An arginine on a loop of the bacterial sulfur carrier protein ThiS distinguishes this site, lying near strand-borne glutamates and a patch of nonpolar side chains. The binder is an antibody Fv. Structures and outcomes are model predictions, so experiments might show different effects on binding.

Target sequence: MTLTINGEKKSFEKTSLNIRNLLELLDLPLDHIAVELNRSIIPKSQFAETPLADEDVIEIVRFVGGGKSSPSGQLII

Starting design: VH: QVQLQQSGAELAKPGASVNLSCKASGYTFTDNAIHWVKQRPGQGLEWIGYIYPEFGMASYNQQFKDKATLTADKSSSTAYMQLSRLTYEDSSVYYCARDNPLDKNGGYGMDVWGTGTTVTVSS VL: DVLMTQIPLSLPVSLGDQASISCRSSQNLVNGRGQSGLEWYLQKPGQSPKLLIYKISNRFSGVPDRFSGSGSGTDFTLKISRVEAEDLGVYYCFQGLRWPYTFGSGTKLEIK

Co-folded model of the target and the binder:
């Protein structure tokens, strides 16, 4: 499975992943994480039930409380 | 009536920075991403990136990641783009546009555009 | 990056003619979910772009039915059944499916 994550293509040997599996593979905490899948924001309550498909475009960001406009807290993966 | 009101023309010297604003009205600002688009004089459109205001979540075309910084202020319903280390190649009209889901099956479009901000980089 | 090539670059017409604009992508624009990010925009002289078509063939609200989009894979077409004066300007295709998102080169629809 090949995904575009934060603008970079990444390949995974697994053929069946959901968003929660992906975050675990990337060693990312679930707290204060926002995920966008193909131009759509996915709520945290749906991470484990949202399957990924080959060629999905995913943005993952850590946000600070209150959703400030500052770029601080950007996630490096 | 949904509107994106962009800030006025900018004149800047090479090496400077400018901050462009895009004020949203007529909808809930945090519901939609805002795209930013560059158009050089007499040229086509270039996609810079977009921001989700609710989380401050910005995503960039790699071509622009060292040039543009996207932010949002939820209290004023305003998206911003800062252009840094300006060169003559940055002289363009810059548009903001709302990304809107148009159906339940992944249909999206930039359904509302600002009128554009002209940036002129000149010695 | 996905290169979006539009043909022709300039399309002179008489009012009332049918017009056809081609957009070709360097990569397949249908993902594993069957989604397509292909959109069409019109920029009239001195104006911001306006959305015409989304998801290949869906007309945006208020767009006249003389506009139609079609295509699949790498080959897409916008047709105007009877060109009117307000249809003149530059047409852009856009893909929002593969990173980074990209516009086509543009097609100028102008009077002969």
């Amino acid at each position: 499975m090949t995904l575009t994550i934060n603008g970079e293509k990444k390949s995974f040997e697994k053929t069946s992943l959901n968003i929660r599996n992906l975050l675990e593979l990337l060693d990312l905490p679930l707290d204060h994480i926002a995920v966008e899948l193909n131009r759509s924001i996915i709520p945290k309550s749906q991470f484990a039930e949202t399957p990924l498909a080959d060629e999905d475009v995913i943005e993952i960001v850590r946000f600070v409380g209150g959703g400030k406009s500052s770029p601080s807290g950007q996630l490096i993966i | 009536q949904v509107q994106l009101q962009q800030s006025g023309a900018e004149l800047a010297k090479p090496g400077a920075s400018v901050n462009l604003s895009c004020k949203a009205s007529g909808y809930t600002f945090t519901d939609n991403a805002i795209h930013w688009v560059k158009q050089r004089p007499g040229q086509g459109l270039e996609w810079i990136g977009y921001i989700y205001p609710e989380f401050g979540m910005a995503s960039y075309n790699q071509q622009f990641k060292d040039k543009a910084t996207l932010t949002a202020d939820k209290s004023s319903s305003t998206a911003y783009m800062q252009l840094s280390r300006l060169t003559y190649e940055d002289s363009s009209v810059y548009y903001c546009a709302r990304d809107n889901p148009l159906d339940k099956n992944g249909g999206y479009g930039m359904d509302v555009w600002g009128t554009g901000t002209t940036v002129t980089v000149s010695s | 990056d996905v290169l979006m090539t539009q043909i022709p670059l300039s399309l002179p017409v008489s009012l009332g003619d049918q017009a056809s604009i081609s957009c070709r992508s360097s990569q397949n624009l249908v993902n594993g979910r069957g989604q397509s990010g292909l959109e069409w925009y019109l920029q009239k002289p001195g104006q911001s772009p306006k959305l015409l078509i989304y998801k290949i063939s869906n007309r945006f609200s208020g767009v006249p039915d003389r506009f139609s989009g079609s295509g699949s894979g790498t080959d897409f077409t916008l047709k105007i059944s009877r060109v009117e004066a307000e249809d003149l300007g530059v047409y852009y295709c856009f893909q929002g499916l593969r990173w980074p998102y990209t516009f086509g080169s543009g097609t100028k629809l102008e009077i002969k």

Binder residues are marked HC (heavy chain) or LC (light chain), and unmarked residues belong to ThiS. Numbering runs sequentially along each chain. Each candidate is made from, and compared with, the parent, meaning the best design so far.

## Candidate 1

LC F94R has a strongly negative predicted effect, and the starting design remains the parent. LC Phe94, in CDR-L3, only grazes Arg39, and the mutant cannot be placed reliably on the target. A second positive charge near Arg39 may be unfavorable, or the ring may support the binder's own structure.

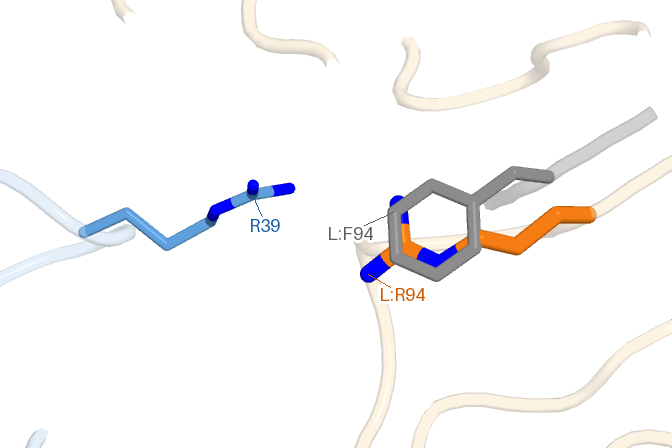
LC F94R beside Arg39, with the old side chain gray, the new one orange and the target blue. Here and below, any dashes link polar atoms that lie close in one sampled model; the text follows the consensus of the predictions, so the two can differ.

## Candidate 2

HC D99L + HC P101N comes out ahead in the prediction and becomes the parent. In CDR-H3, the salt bridge from HC Asp99 to Arg39 gives way to leucine packing, while HC position 101 has no stable contact in either form. The LC Gly96 backbone gains a hydrogen bond to Arg39, and HC Tyr52 stops packing against Glu36. The lost salt bridge appears dispensable, perhaps because LC Glu39 also offers Arg39 a countercharge, but neither mutation is tested alone.

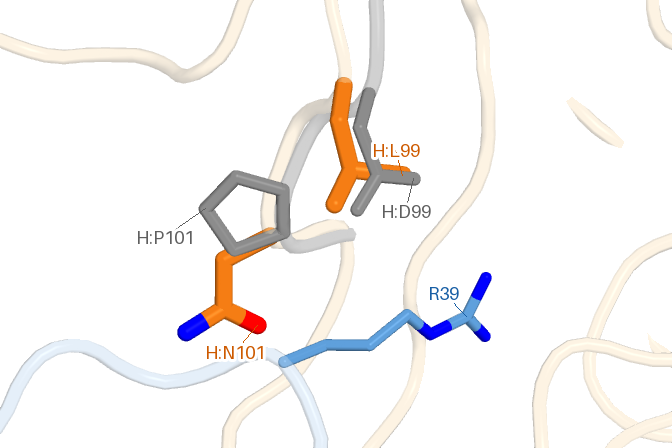
HC D99L + HC P101N with target Arg39.

## Candidate 3

With HC Y52F + HC F55W + HC M57F + LC G32K, the modelled interface deteriorates sharply, and the parent stays. The original CDR-H2 residues cover a largely nonpolar surface including Ala34, Ile41, Val61 and Phe63, while the LC Gly32 backbone bonds to Asp54 and Glu55. No dependable complex emerges. Bulkier side chains may crowd either region.

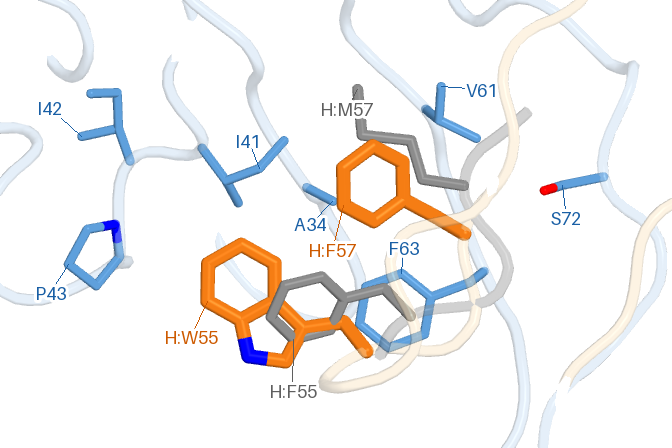
HC M57F and HC F55W among Ala34, Ile41, Val61 and Phe63.

## Candidate 4

LC G32Y falls behind in the prediction and is dropped. The CDR-L1 tyrosine rests against Asp54 and Glu55, but the backbone hydrogen bonds that glycine makes with them disappear, and a new bond from LC Gln35 to Asn38 does not compensate. Lacking a side chain probably lets glycine bring the backbones together.

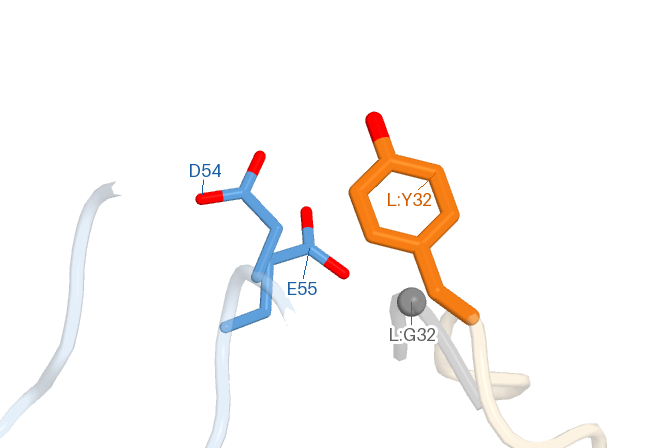
LC G32Y beside Asp54 and Glu55.

## Candidate 5

The predicted effect of HC Y50K + HC S59R is negative, so the parent is kept. In CDR-H2, hydrogen bonds to Glu36 and Glu59 become salt bridges, and HC Arg59 also reaches Asn6. However, the tyrosine's packing against Glu36 goes, HC Met57 leaves Val35 and Glu36, and LC Trp99 leaves Val57. The lost packing may outweigh the charge pairing, although HC Tyr52 picks up Glu36.

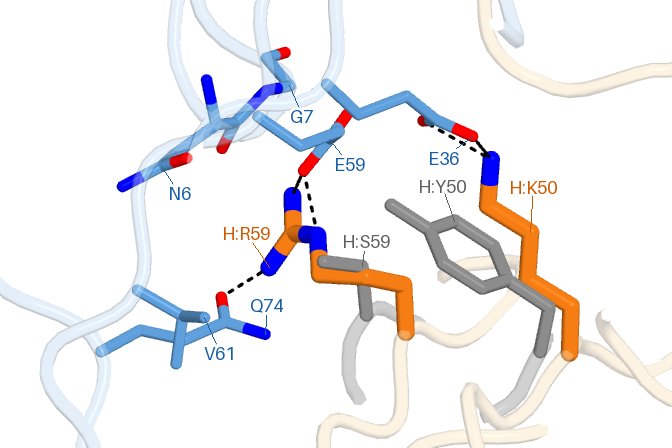
HC S59R + HC Y50K near Asn6, Glu36 and Glu59.

## Candidate 6

HC I34V leaves the prediction essentially unchanged and is not carried forward. Neither side chain at this CDR-H1 position makes lasting contact with ThiS, consistent with a neutral outcome for a conservative substitution.

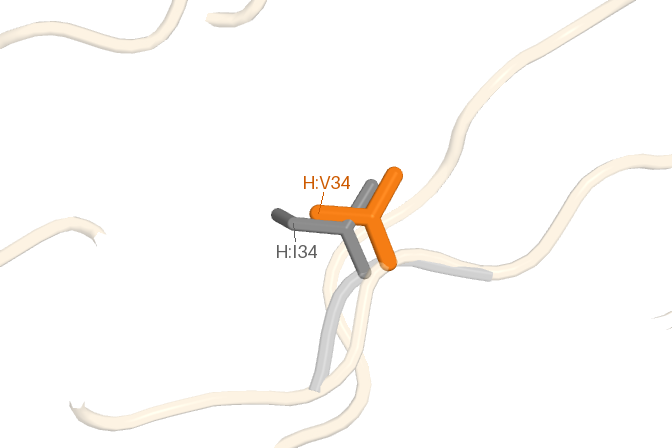
HC I34V, with no target residue close enough to draw.

## Candidate 7

HC N32Y + HC M57F + HC K104G + HC N105G comes out far behind in the prediction and is discarded. Of these positions, only HC 57 steadily touches ThiS. Phenylalanine keeps Glu59 and Val61 and adds Asn6, but gives up methionine's contacts with Ala34, Val35, Glu36 and Ile41. A flexible chain may follow this surface better than a ring, though the new glycines could also loosen CDR-H3.

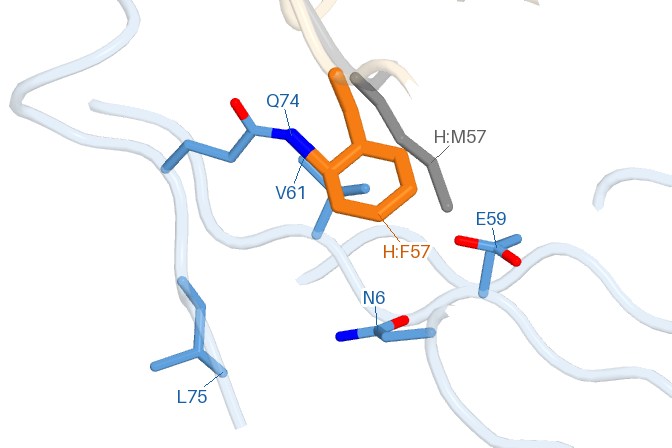
HC M57F near Asn6, Glu59 and Val61, with the old binder laid onto the new pose.

## Candidate 8

The modelled interface deteriorates greatly with HC Y52S + HC F55L + HC G56E + HC Y108F, leaving the parent in place. HC Ser52 scarcely reaches Ile41, HC Leu55 trades Phe63 for Ile41, and HC Glu56 meets Ser69. HC Phe108 still lies against Arg39 and Ser40, while LC Gly32 loses its backbone bonds. Thinner aromatic cover from CDR-H2 is one plausible cause.

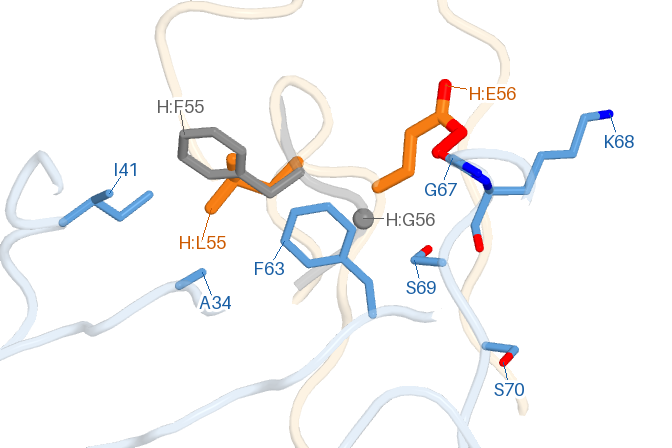
HC G56E and HC F55L near Ala34, Ile41, Phe63 and Ser69.

## Candidate 9

LC W99H has a positive predicted effect and is carried forward into a new parent. The CDR-L3 tryptophan lies against Gly7, Val57 and Glu59, whereas histidine keeps the Glu59 contact and hydrogen-bonds to both Glu36 and Glu59. HC Ser59 and HC Met57 release Glu59, HC Tyr50 gains Ile41, HC Phe55 gains Pro43, and LC Gly32 bonds to the Glu55 backbone. A compact polar ring seems to suit these carboxylates better than a large, mostly nonpolar one.

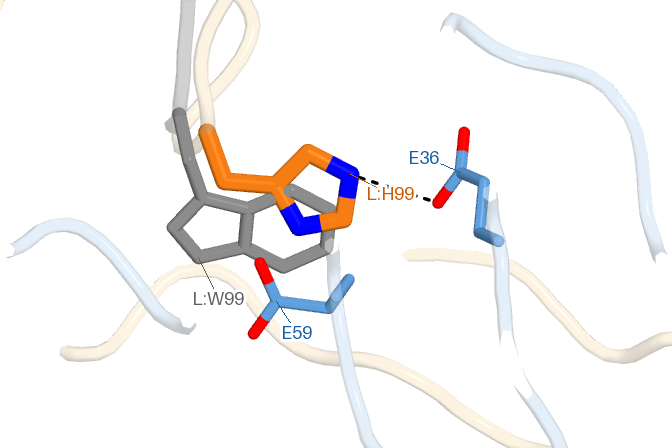
LC W99H with Glu36 and Glu59, the old binder laid onto the new pose.

## Candidate 10

For LC N31K + LC Y101L, the predicted effect is strongly negative, and the parent stands. LC Asn31 originally sits against Asn38, and LC Tyr101 hydrogen-bonds to Glu36. The mutant's binding geometry is unresolved. Leucine cannot supply that hydrogen bond, but the lysine may share responsibility.

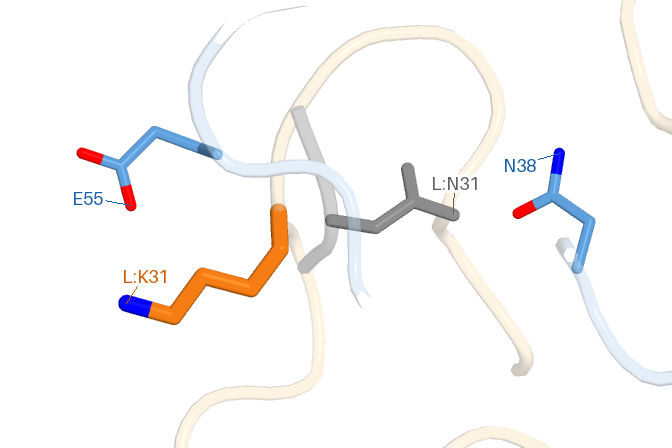
LC N31K near Asn38 and Glu55.

## Candidate 11

The modelled interface improves with HC A33S + HC G109A + LC S36T + LC G37T, and this candidate becomes the parent. Only LC position 37 touches ThiS, brushing Arg39 both before and after. Elsewhere, HC Tyr108 gains hydrogen bonds to Arg39 and Ser40, and LC Arg33 settles against Ala53, while HC Leu99 and LC Gly96 lose their hold on Arg39. These slightly larger residues may adjust the loops indirectly, though no single mutation can be credited.

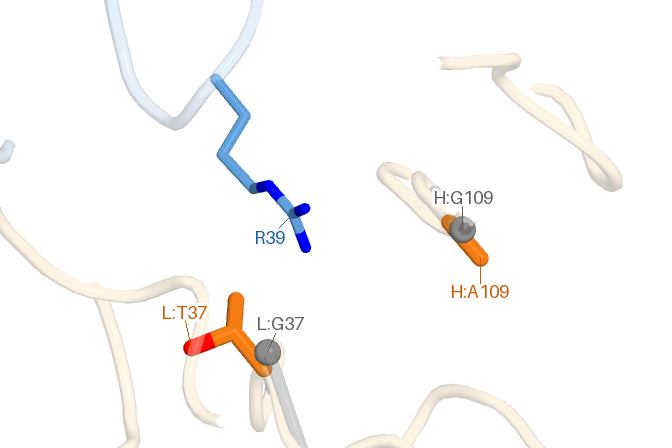
LC G37T and HC G109A with target Arg39.

## Candidate 12

HC G56L + LC G96E + LC L97F + LC Y101V lands far behind in the prediction and is not kept. In the parent, the HC Gly56 backbone bonds to Ser72, LC Gly96 skims Arg39, LC Leu97 meets Val57, and LC Tyr101 bonds to Glu36. The model finds no trustworthy arrangement for the mutant. Crowding at the former glycines and loss of the tyrosine hydroxyl are both possible causes.

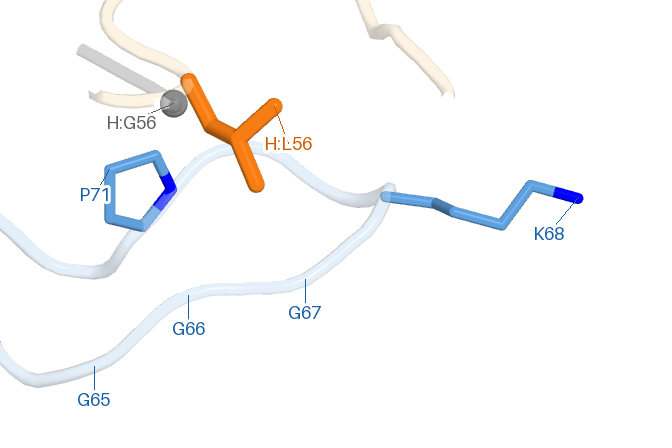
HC G56L near Gly65, Gly66, Gly67, Lys68 and Pro71.

## Candidate 13

LC G32E makes the modelled interface deteriorate sharply and is dropped. The glutamate touches Asp54 and brings its negative charge close to Glu55, while the backbone bond to Glu55 is lost. CDR-H2 contacts shift as well. As with tyrosine, a side chain seems to obstruct the backbone approach, here probably compounded by repulsion.

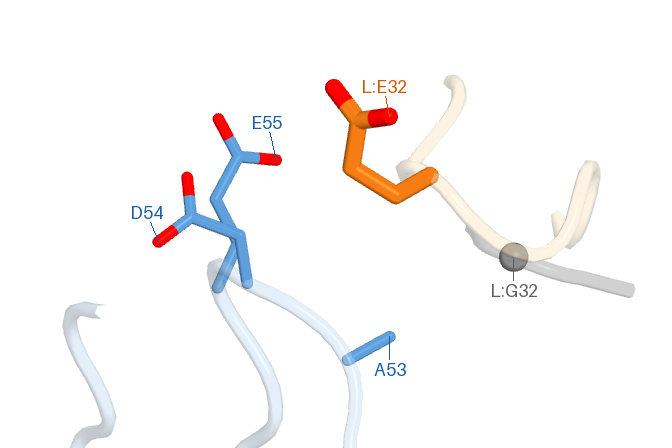
LC G32E beside Ala53, Asp54 and Glu55, with the old binder laid onto the new pose.

## Candidate 14

HC F55L + LC N31D + LC F94Y + LC R98D has a large negative predicted effect, so the parent holds. Leucine makes only glancing contacts where HC Phe55 sits firmly against Ile41, Pro43 and Phe63. LC position 98 trades a hydrogen bond to Thr4 for contact with Val57, while LC positions 31 and 94 keep their contacts. Weaker packing and extra negative charge facing an acidic surface may both contribute.

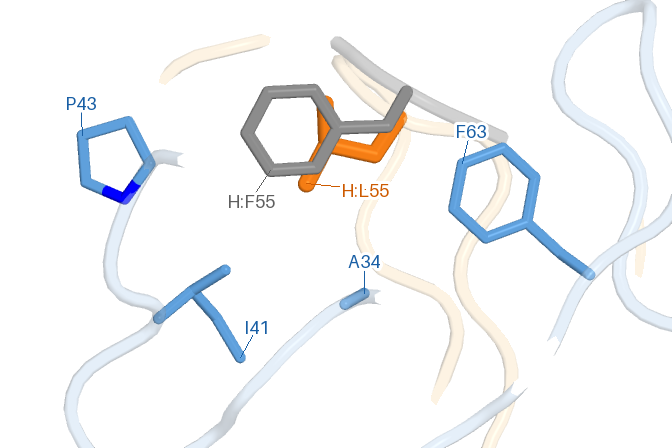
HC F55L among Ala34, Ile41, Pro43 and Phe63.

## Candidate 15

LC N31R + LC R33K comes out far behind in the prediction and is set aside. LC position 31 moves from Asn38 to Glu55. LC Lys33 keeps Ala53 but lacks the arginine's salt bridge to Asp56 and hydrogen bond to the Pro51 backbone. The backbone bonds of LC Gly32 and HC Ala58 also vanish. Positive charge alone seems insufficient, perhaps because arginine's branched tip can bridge separate partners.

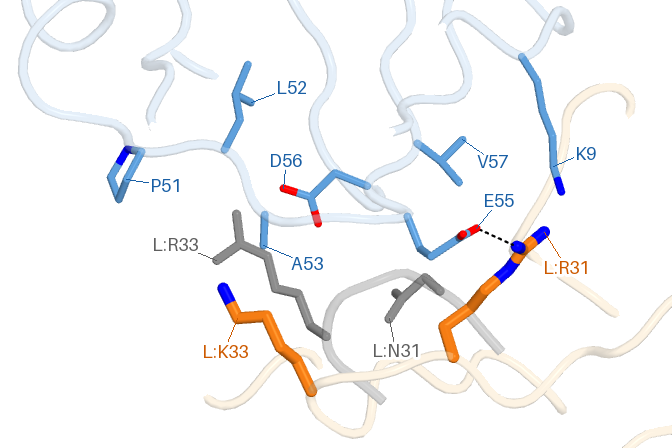
LC R33K + LC N31R near Pro51, Ala53, Glu55 and Asp56.

## Candidate 16

With HC Y108R + LC R33I, the predicted effect is strongly negative, and the parent is retained. HC Tyr108 both packs and hydrogen-bonds with Arg39 and Ser40, and LC Arg33 pairs with Asp56. The mutant's placement is too uncertain to assign contacts. Isoleucine cannot form that salt bridge, and the new arginine may repel Arg39.

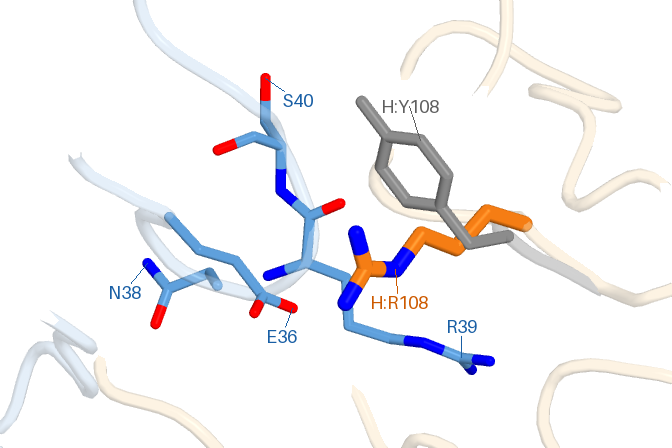
HC Y108R near Glu36, Asn38, Arg39 and Ser40, with the variant laid onto the earlier design's pose.

## Candidate 17

The modelled interface deteriorates greatly with HC Y52I + HC S59L, which is not adopted. HC Ile52 still meets Ile41, and HC Leu59 makes firmer contact with Val61 than serine does. Yet HC Phe55 and HC Met57 both leave Ile41, the methionine shifts toward His32, Ile33 and Phe63, and HC Ala58 loses its bond to Ser72. The mutations appear to unseat CDR-H2 despite suitably nonpolar chemistry.

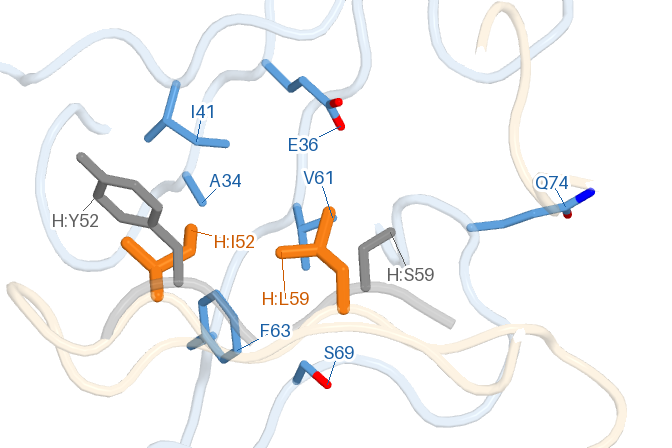
HC S59L + HC Y52I near Glu36, Ile41, Val61 and Phe63.

## What the predictions favor

Candidate 11 is the best overall, far ahead of the starting design in the prediction and with a confidently modelled interface. It carries HC A33S + HC D99L + HC P101N + HC G109A + LC S36T + LC G37T + LC W99H.

Final design: VH: QVQLQQSGAELAKPGASVNLSCKASGYTFTDNSIHWVKQRPGQGLEWIGYIYPEFGMASYNQQFKDKATLTADKSSSTAYMQLSRLTYEDSSVYYCARLNNLDKNGGYAMDVWGTGTTVTVSS VL: DVLMTQIPLSLPVSLGDQASISCRSSQNLVNGRGQTTLEWYLQKPGQSPKLLIYKISNRFSGVPDRFSGSGSGTDFTLKISRVEAEDLGVYYCFQGLRHPYTFGSGTKLEIK

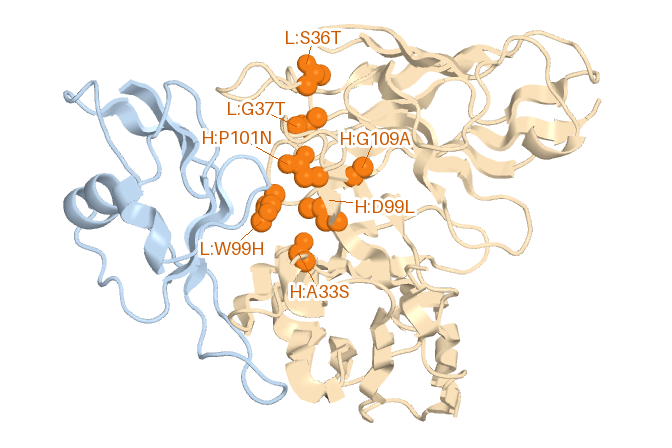
The final complex, with ThiS pale blue, the binder pale orange and side chains that differ from the start as orange spheres.

Around Arg39, the predictions favor aromatic packing and hydrogen bonds from HC Tyr108, with LC Glu39 as the countercharge. Glu36 suits hydrogen-bonding rings: HC Tyr50, LC Tyr101 and LC His99, which also meets Glu59. The nonpolar surface around Ile41 suits aromatic HC Tyr52 and HC Phe55 alongside flexible HC Met57. The acidic loop from Asp54 to Asp56 favors glycine at LC 32 for backbone bonding and arginine at LC 33 for a salt bridge. CDR-H2 backbone and HC framework contacts extend the interface along the target's tail, from Gly67 to Gln74.

The predictions argue against a side chain at LC 32, new positive charge beside Arg39, new negative charge beside the acidic loop, and trading CDR-H2 packing for salt bridges or smaller residues. The evidence is clearest for LC Gly32 and LC His99, where single mutations isolate the effect, while most other preferences are inferred from combined mutations.